Mutations in a minibinder against a blue-light sensor

A lone leucine, with arginines close by along its helix, sat at the centre of the binding site's hydrophobic contacts. The target was an alphaproteobacterial protein of the family known as sensors of blue-light using FAD, and the binder was a three-helix protein of 63 residues. All structures and binding changes described here were computed, not measured.

Target sequence: MTLEALCYTCEIDWTTIRNPVDTEIERGLARARRLNRLNGVTGAILLYPDRLVQWLEGTASGLADSLDCASRDARLRGPIETLCKGEIETRLFGQCWLYFADYRQDADRPDGLLGDLGHKASTVSCQELRRELRSVAAHLEPARYTHAAMLV

Starting binder sequence: SMTRQEAKQIVSAWLIGDAERDTAGSSEEKQAKARARAGRRIERIQGFTEEDLVDIAQDILAE

Here is the predicted structure of the unmutated complex.
């Protein structure tokens, strides 16, 4: 079995959302975590004011399923852009199904690459992105993830 | 306590329902593709341990 990573970004169309934004985010995260668990996928969502970035780890079929879900999501606008993909040896987020980083507020947004992704995501080195995300994964807050003990 | 079969039924029903909610109002073609993907996910969970299936099913019921 080959483990792969995929990072993509897409704009968010907040105007399509009928419920309070925080309720929609919570609902979306709960569904994404459950689908990840059912597909053997782990990863992280970085949420910016007008864009999300999602890093996913899993088999090719699990990742394809996640992309299919994103392509049908009415809250996302425009093209899904792949920032990086390829084989990986180990999961960065294997201790949780989906990590959530809320970078919508300037005060919560880190400096450097992870902060810059919310503004412009034109060219990103897969190696650099993985390195930055490894730092995030090393400092996971227990309240932000669900244990994923039975991952392949 | 929940059995493996009960857990599989709960998870499968959620997968089918999720596909239906996600494609409500879309074309029949898109709805059919979503049902087919839900079917593949249901096949995949046949390989899950009882512990994992029960835990996921309990998570669904806690909503």
């Amino acid at each position: 079995m080959t483990l792969e990573a995929l990072c993509y970004t897409c704009e968010i169309d907040w105007t399509t959302i009928r419920n309070p934004v925080d309720t929609e985010i919570e609902r979306g995260l709960a569904r994404a975590r459950r689908l990840n668990r059912l597909n053997g996928v782990t990863g992280a969502i970085l949420l910016y004011p007008d864009r999300l970035v999602q890093w996913l780890e899993g088999t090719a079929s699990g990742l394809a399923d996640s992309l299919d879900c994103a392509s049908r999501d009415a809250r996302l606008r425009g093209p899904i852009e792949t920032l990086c993909k390829g084989e990986i040896e180990t999961r960065l987020f294997g201790q949780c199904w989906l990590y959530f980083a809320d970078y919508r507020q300037d005060a919560d947004r880190p400096d450097g690459l992870l902060g810059d992704l919310g503004h412009k995501a034109s060219t990103v080195s897969c190696q650099e992105l993985r390195r930055e995300l490894r730092s995030v994964a090393a400092h996971l807050e227990p309240a932000r993830y669900t244990h994923a003990a039975m991952l392949v | 306590s929940m059995t493996r079969q009960e857990a599989k039924q709960i998870v499968s029903a959620w997968l089918i329902g999720d596909a239906e909610r996600d494609t409500a109002g879309s074309s029949e073609e898109k709805q059919a593709k979503a049902r087919a993907r839900a079917g593949r996910r249901i096949e995949r969970i046949q390989g899950f341990t009882e512990e994992d299936l029960v835990d996921i099913a309990q998570d669904i019921l806690a909503e």

In the starting design, binder V11, W14, L15, F48 and I56 gathered around that leucine, target L38. Acidic binder side chains faced target R31, R34, R37 and R72, while arginines on the binder's second helix reached target N39, D65 and D68. Each round mutated the running best, initially the starting design.

Round 1. The predicted verdict on D22→T was essentially unchanged binding. On the binder's first helix, D22 had formed salt bridges with target R31 and R72, whereas threonine only hydrogen-bonded to R72. The charge at this position therefore seemed dispensable, although new contacts with target D65 may have compensated. The mutation was not kept.

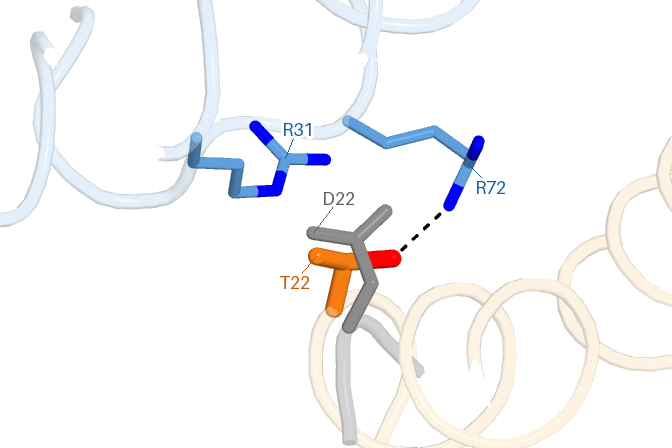
D22→T beside target R31 and R72, with the old side chain in gray, the new one in orange and target residues in blue. The close-ups each come from a single predicted structure, whose polar contacts are dashed; only those that persist from model to model count as bonds in the text.

Round 2. Introduced into the binder, D18→I gave a predicted affinity that was severely compromised. The first-helix aspartate had lain against target R31 and paired with its charge, which isoleucine cannot do. The variant could not be placed reliably on the target, leaving the cause uncertain, and it was dropped.

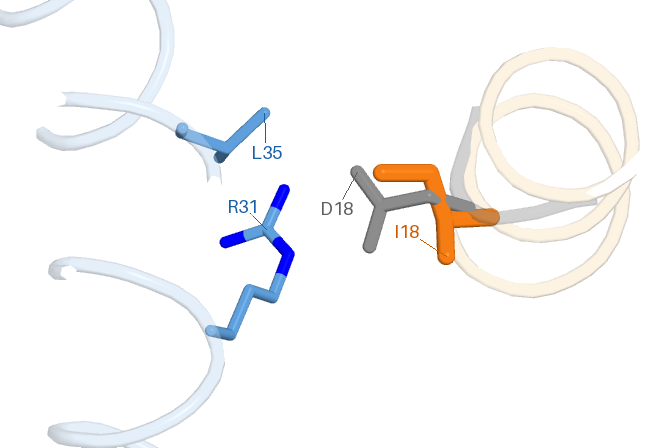
D18→I laid onto the earlier design's pose, with target R31 and L35.

Round 3. The binder was changed by D55→W, and a large impairment of modelled binding followed. On the third helix, D55 had rested on target R37 in a salt bridge. No dependable complex emerged with tryptophan, so lost charge and added bulk both remained possible causes. D55 was retained.

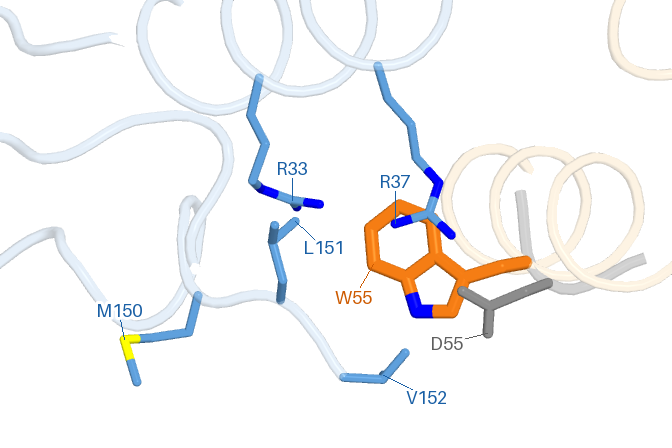
D55→W with target R33, R37, M150, L151 and V152.

Round 4. The R41→A + I56→Y + I60→L variant was predicted to bind the target far worse. Binder R41 had paired with target D65, while on the third helix I56 had touched target R37 and L38, and I60 target R34. The variant's position on the target was uncertain, and no single mutation could be blamed. None was kept.

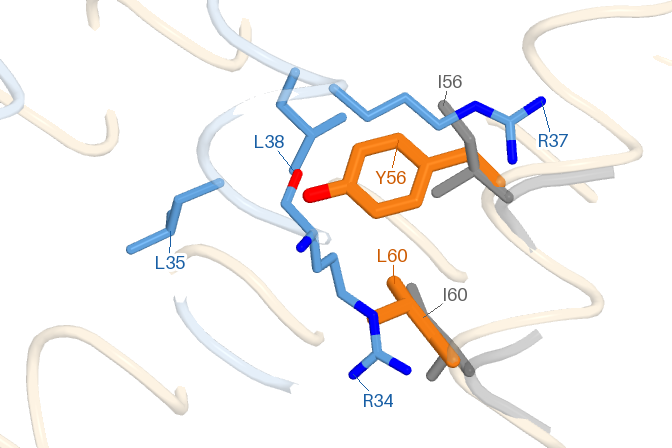
I56→Y + I60→L laid onto the earlier design's pose, with target R34, L35, R37 and L38.

Round 5. The E63→N variant's computed affinity sank below that of the running best. The binder's terminal glutamate had formed a salt bridge with target R34, which the shorter, neutral asparagine only grazed. This suggested that a negative charge was useful even at the chain's end, and E63 stayed.

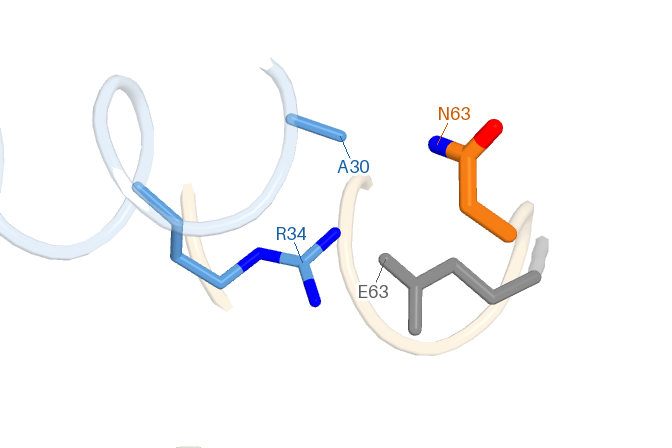
E63→N with target A30 and R34.

Round 6. R37→Y + D52→V + E63→R left the binder's predicted hold on the target much looser. Binder R37 had formed salt bridges with target D65 and D68, binder D52 with target R37, and binder E63 with target R34. Removing or reversing these charges plausibly spoiled the electrostatic match, but there was no trustworthy complex to confirm it. The set was discarded.

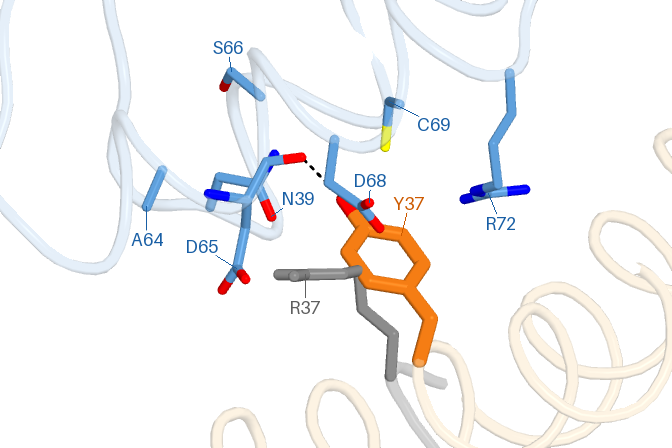
R37→Y with nearby target residues, including D65, D68, C69 and R72.

Round 7. The computed verdict on R37→V was greatly improved binding. Valine gave up the second-helix arginine's salt bridges with target D65 and D68 but stayed in contact with D65, and binder R40 replaced R41 as that aspartate's charged partner. A compact, neutral side chain may have relieved crowding and repulsion among this helix's arginines. The variant became the running best.

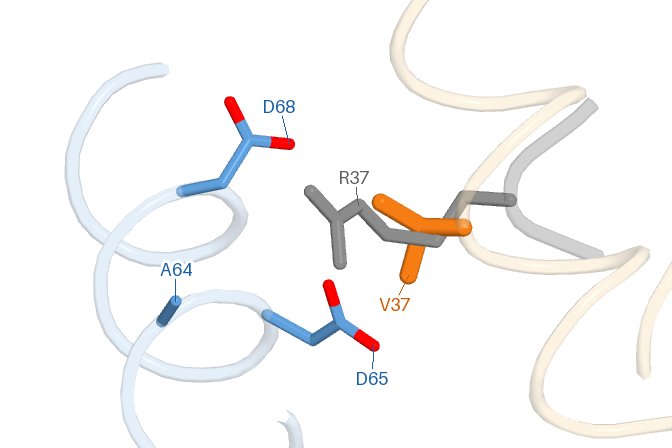
R37→V with target A64, D65 and D68.

Round 8. Placed in the new running best, W14→Y gave a sharply reduced predicted affinity. The first-helix tryptophan had spread across target R34, L35 and L38, whereas tyrosine reached only R34. The smaller ring apparently could not cover the leucines as the broad indole had, and W14 was retained.

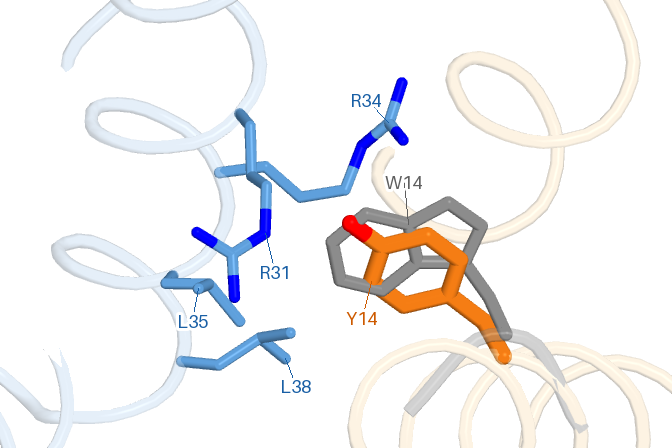
W14→Y with target R31, R34, L35 and L38.

Round 9. The binder was altered by D59→E, and a steep loss of predicted binding followed. On the third helix, D59 had formed a salt bridge with target R34. Glutamate preserved the charge and added just one methylene group, yet no reliable binding arrangement was found. The contacts did not explain so large an effect, and the mutation was set aside.

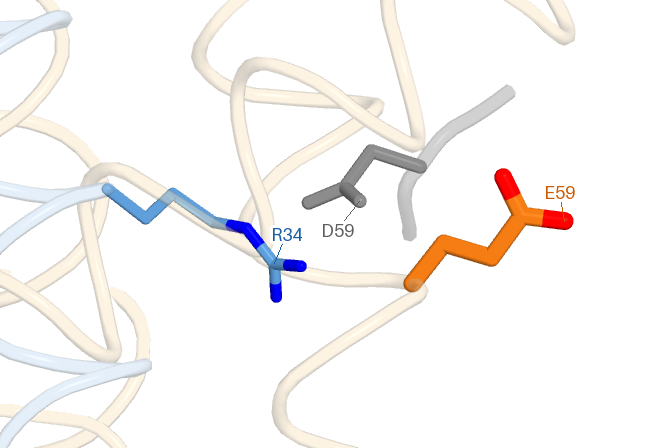
D59→E laid onto the earlier design's pose, with target R34.

Round 10. The D18→I + V37→K + E63→D variant was expected to bind the target far worse. The original residues had met target R31, D65 and R34, respectively, but their replacements could not be located with confidence. D18→I had been damaging alone in round 2 and might have sufficed here, so the other mutations could not be judged. None was carried forward.

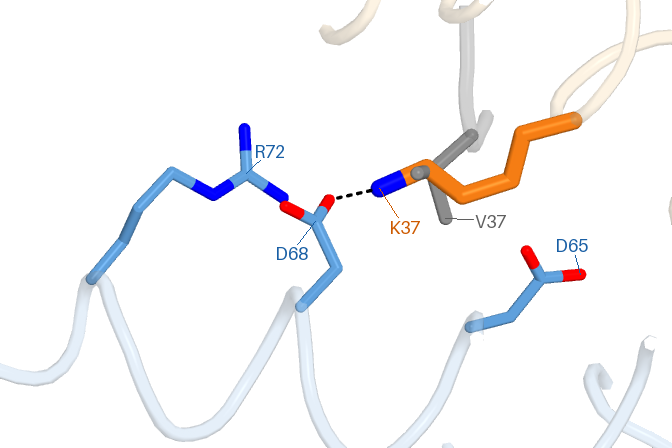
V37→K with target D65, D68 and R72.

Round 11. The R41→Q variant's predicted affinity rose above that of the running best. Without its earlier salt bridge, binder R41 had merely leaned on target L35 and N39. Glutamine stayed against N39 and hydrogen-bonded to it, suggesting that a neutral amide suited this spot better than an unpaired charge. Elsewhere, binder W14 regained contact with target R31, and binder D22 and A34 settled against target R72. The mutation was carried forward.

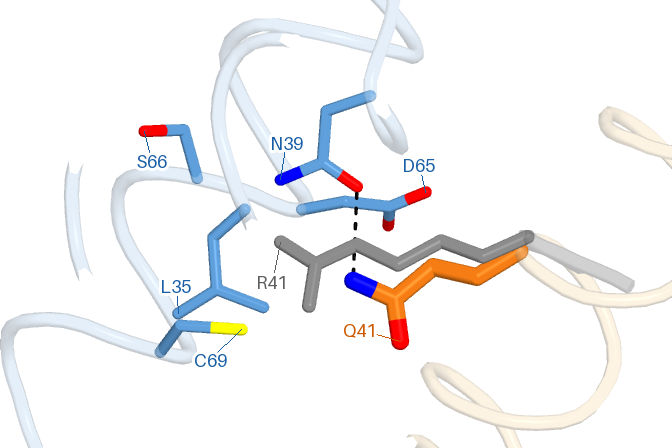
R41→Q with target L35, N39, D65, S66 and C69.

Round 12. D59→E, now in the presence of binder Q41, left the modelled hold on the target about as it was. Glutamate preserved the salt bridge with target R34 and lay against that residue, while a backbone hydrogen bond to it was lost. The contrast with round 9 suggested that tolerance of the longer acid depended on the rest of the binder. D59 stayed.

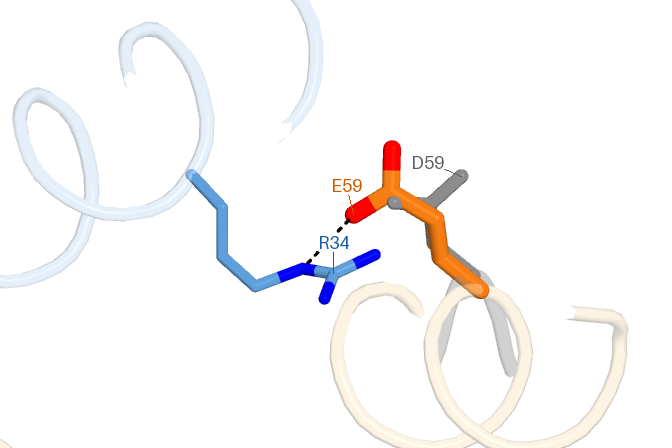
D59→E with target R34.

Round 13. The modelled verdict on D18→Y was roughly unchanged binding. Tyrosine traded the salt bridge with target R31 for close contact with R31 and L35, and binder E63 picked up a salt bridge with R31. A flat ring can lie along an arginine, which may explain why it fared better than the branched isoleucine of round 2, though the backgrounds also differed. It was not adopted.

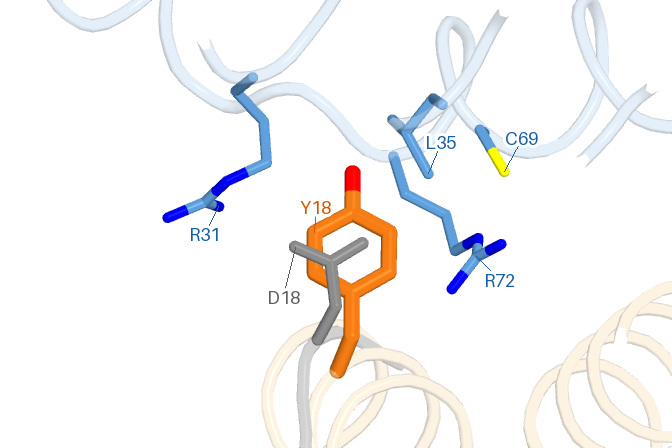
D18→Y with target R31, L35, C69 and R72.

Round 14. Introduced together, W14→Y + V37→R + F48→M gave a much lower computed affinity. Tyrosine hydrogen-bonded to target R34 but lost the tryptophan's contacts with target R31 and L35. The restored arginine paired with target D68 but also approached the like charge of target R72. In the binder's loop, methionine lost the phenylalanine's contact with target L38. Rounds 7 and 8 implicated the first two mutations, while the share of F48→M was unknown. All were rejected.

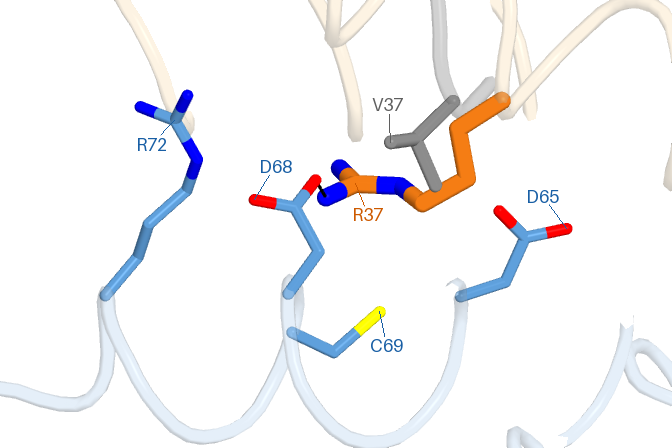
V37→R with target D65, D68, C69 and R72.

Round 15. The binder's first helix was changed by L15→I + A19→V + D22→T, and an enhancement of predicted binding followed. Isoleucine kept the contact with target L38, and valine, like alanine, scarcely reached target R72. Threonine stayed against R72, with a hydrogen bond to it replacing the salt bridges to target R31 and R72. Target L38 gained contact with binder Q41 but lost binder V11 and I56. These shifts did not clearly explain the gain or single out a mutation, and all three were carried forward.

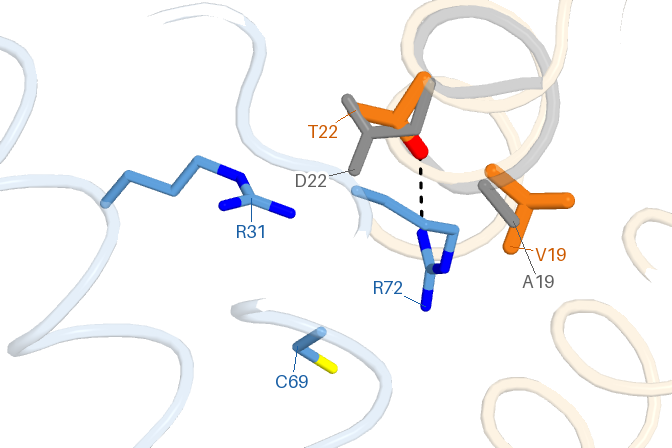
D22→T + A19→V with target R31, C69 and R72.

Round 16. I15→V + R44→E + D52→T left the expected hold on the target far looser. Binder I15 had touched target L38, and binder D52 had paired with target R37. On the second helix, R44 had hydrogen-bonded to target N39 and S61 and formed a salt bridge with target D65. Glutamate there might repel D65, but the variant had no reliable placement and the effects could not be separated. The running best stood.

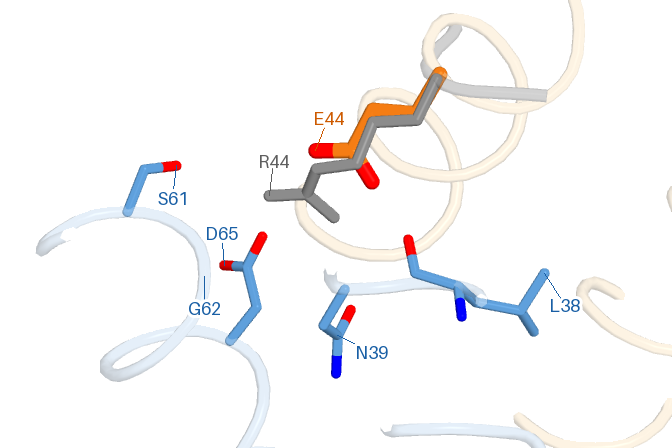
R44→E laid onto the earlier design's pose, with target L38, N39, S61, G62 and D65.

Round 17. The E63→D variant's predicted affinity stayed about level with that of the running best. The shorter acid still formed the salt bridge with target R34. Set beside the similarly sized asparagine of round 5, this suggested that charge mattered more than length here. E63 was retained.

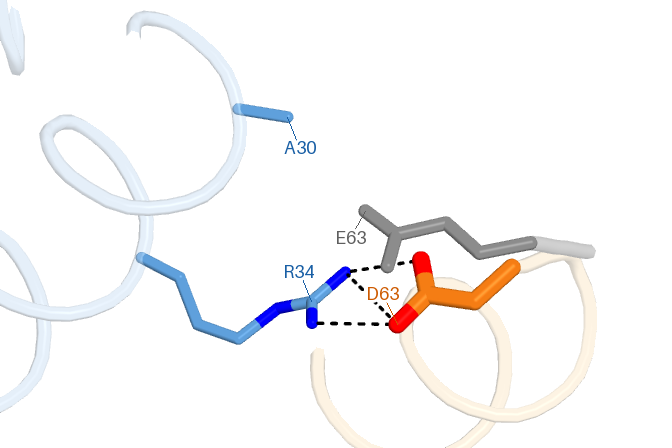
E63→D with target A30 and R34.

The best design overall came from round 15 and carried L15→I + A19→V + D22→T + R37→V + R41→Q. It was predicted to bind far better than the start, and its interface was modelled with confidence.

Final binder sequence: SMTRQEAKQIVSAWIIGDVERTTAGSSEEKQAKARAVAGRQIERIQGFTEEDLVDIAQDILAE

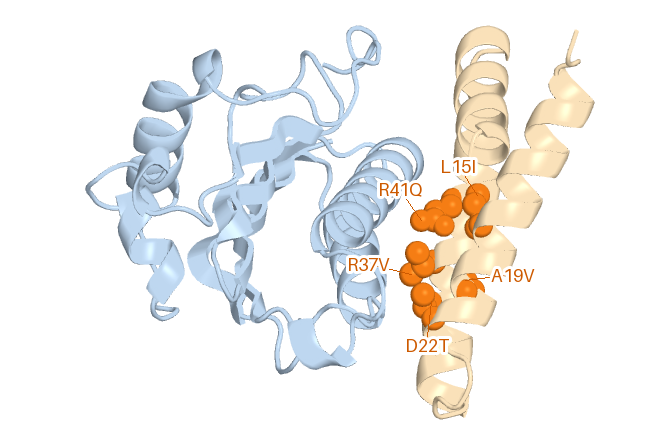
The whole final complex, with the target in pale blue, the binder in pale orange and the side chains that differ from the start as orange spheres.

Taken together, the predictions favored a hydrophobic centre with acids along its arginine-facing edge. Binder W14, I15 and F48 covered target L38, with the clearest evidence for a broad tryptophan ring at position 14. Binder D52 and D55 paired with target R37, and binder D59 and E63 with target R34, while binder I56 and I60 lay against those same arginines. Binder position 63 accepted either acid, position 18 accepted aspartate or tyrosine against target R31, and position 22 needed no charge.

On the binder's second helix, the predictions favored a small, neutral residue at 37 and an amide at 41 facing target N39, leaving binder R40 and R44 to pair with target D65. More charge was thus not always better. The individual choices they disfavored were tyrosine at binder position 14, isoleucine at 18, arginine at 37, tryptophan at 55 and asparagine at 63, while glutamate at 59 was at best neutral.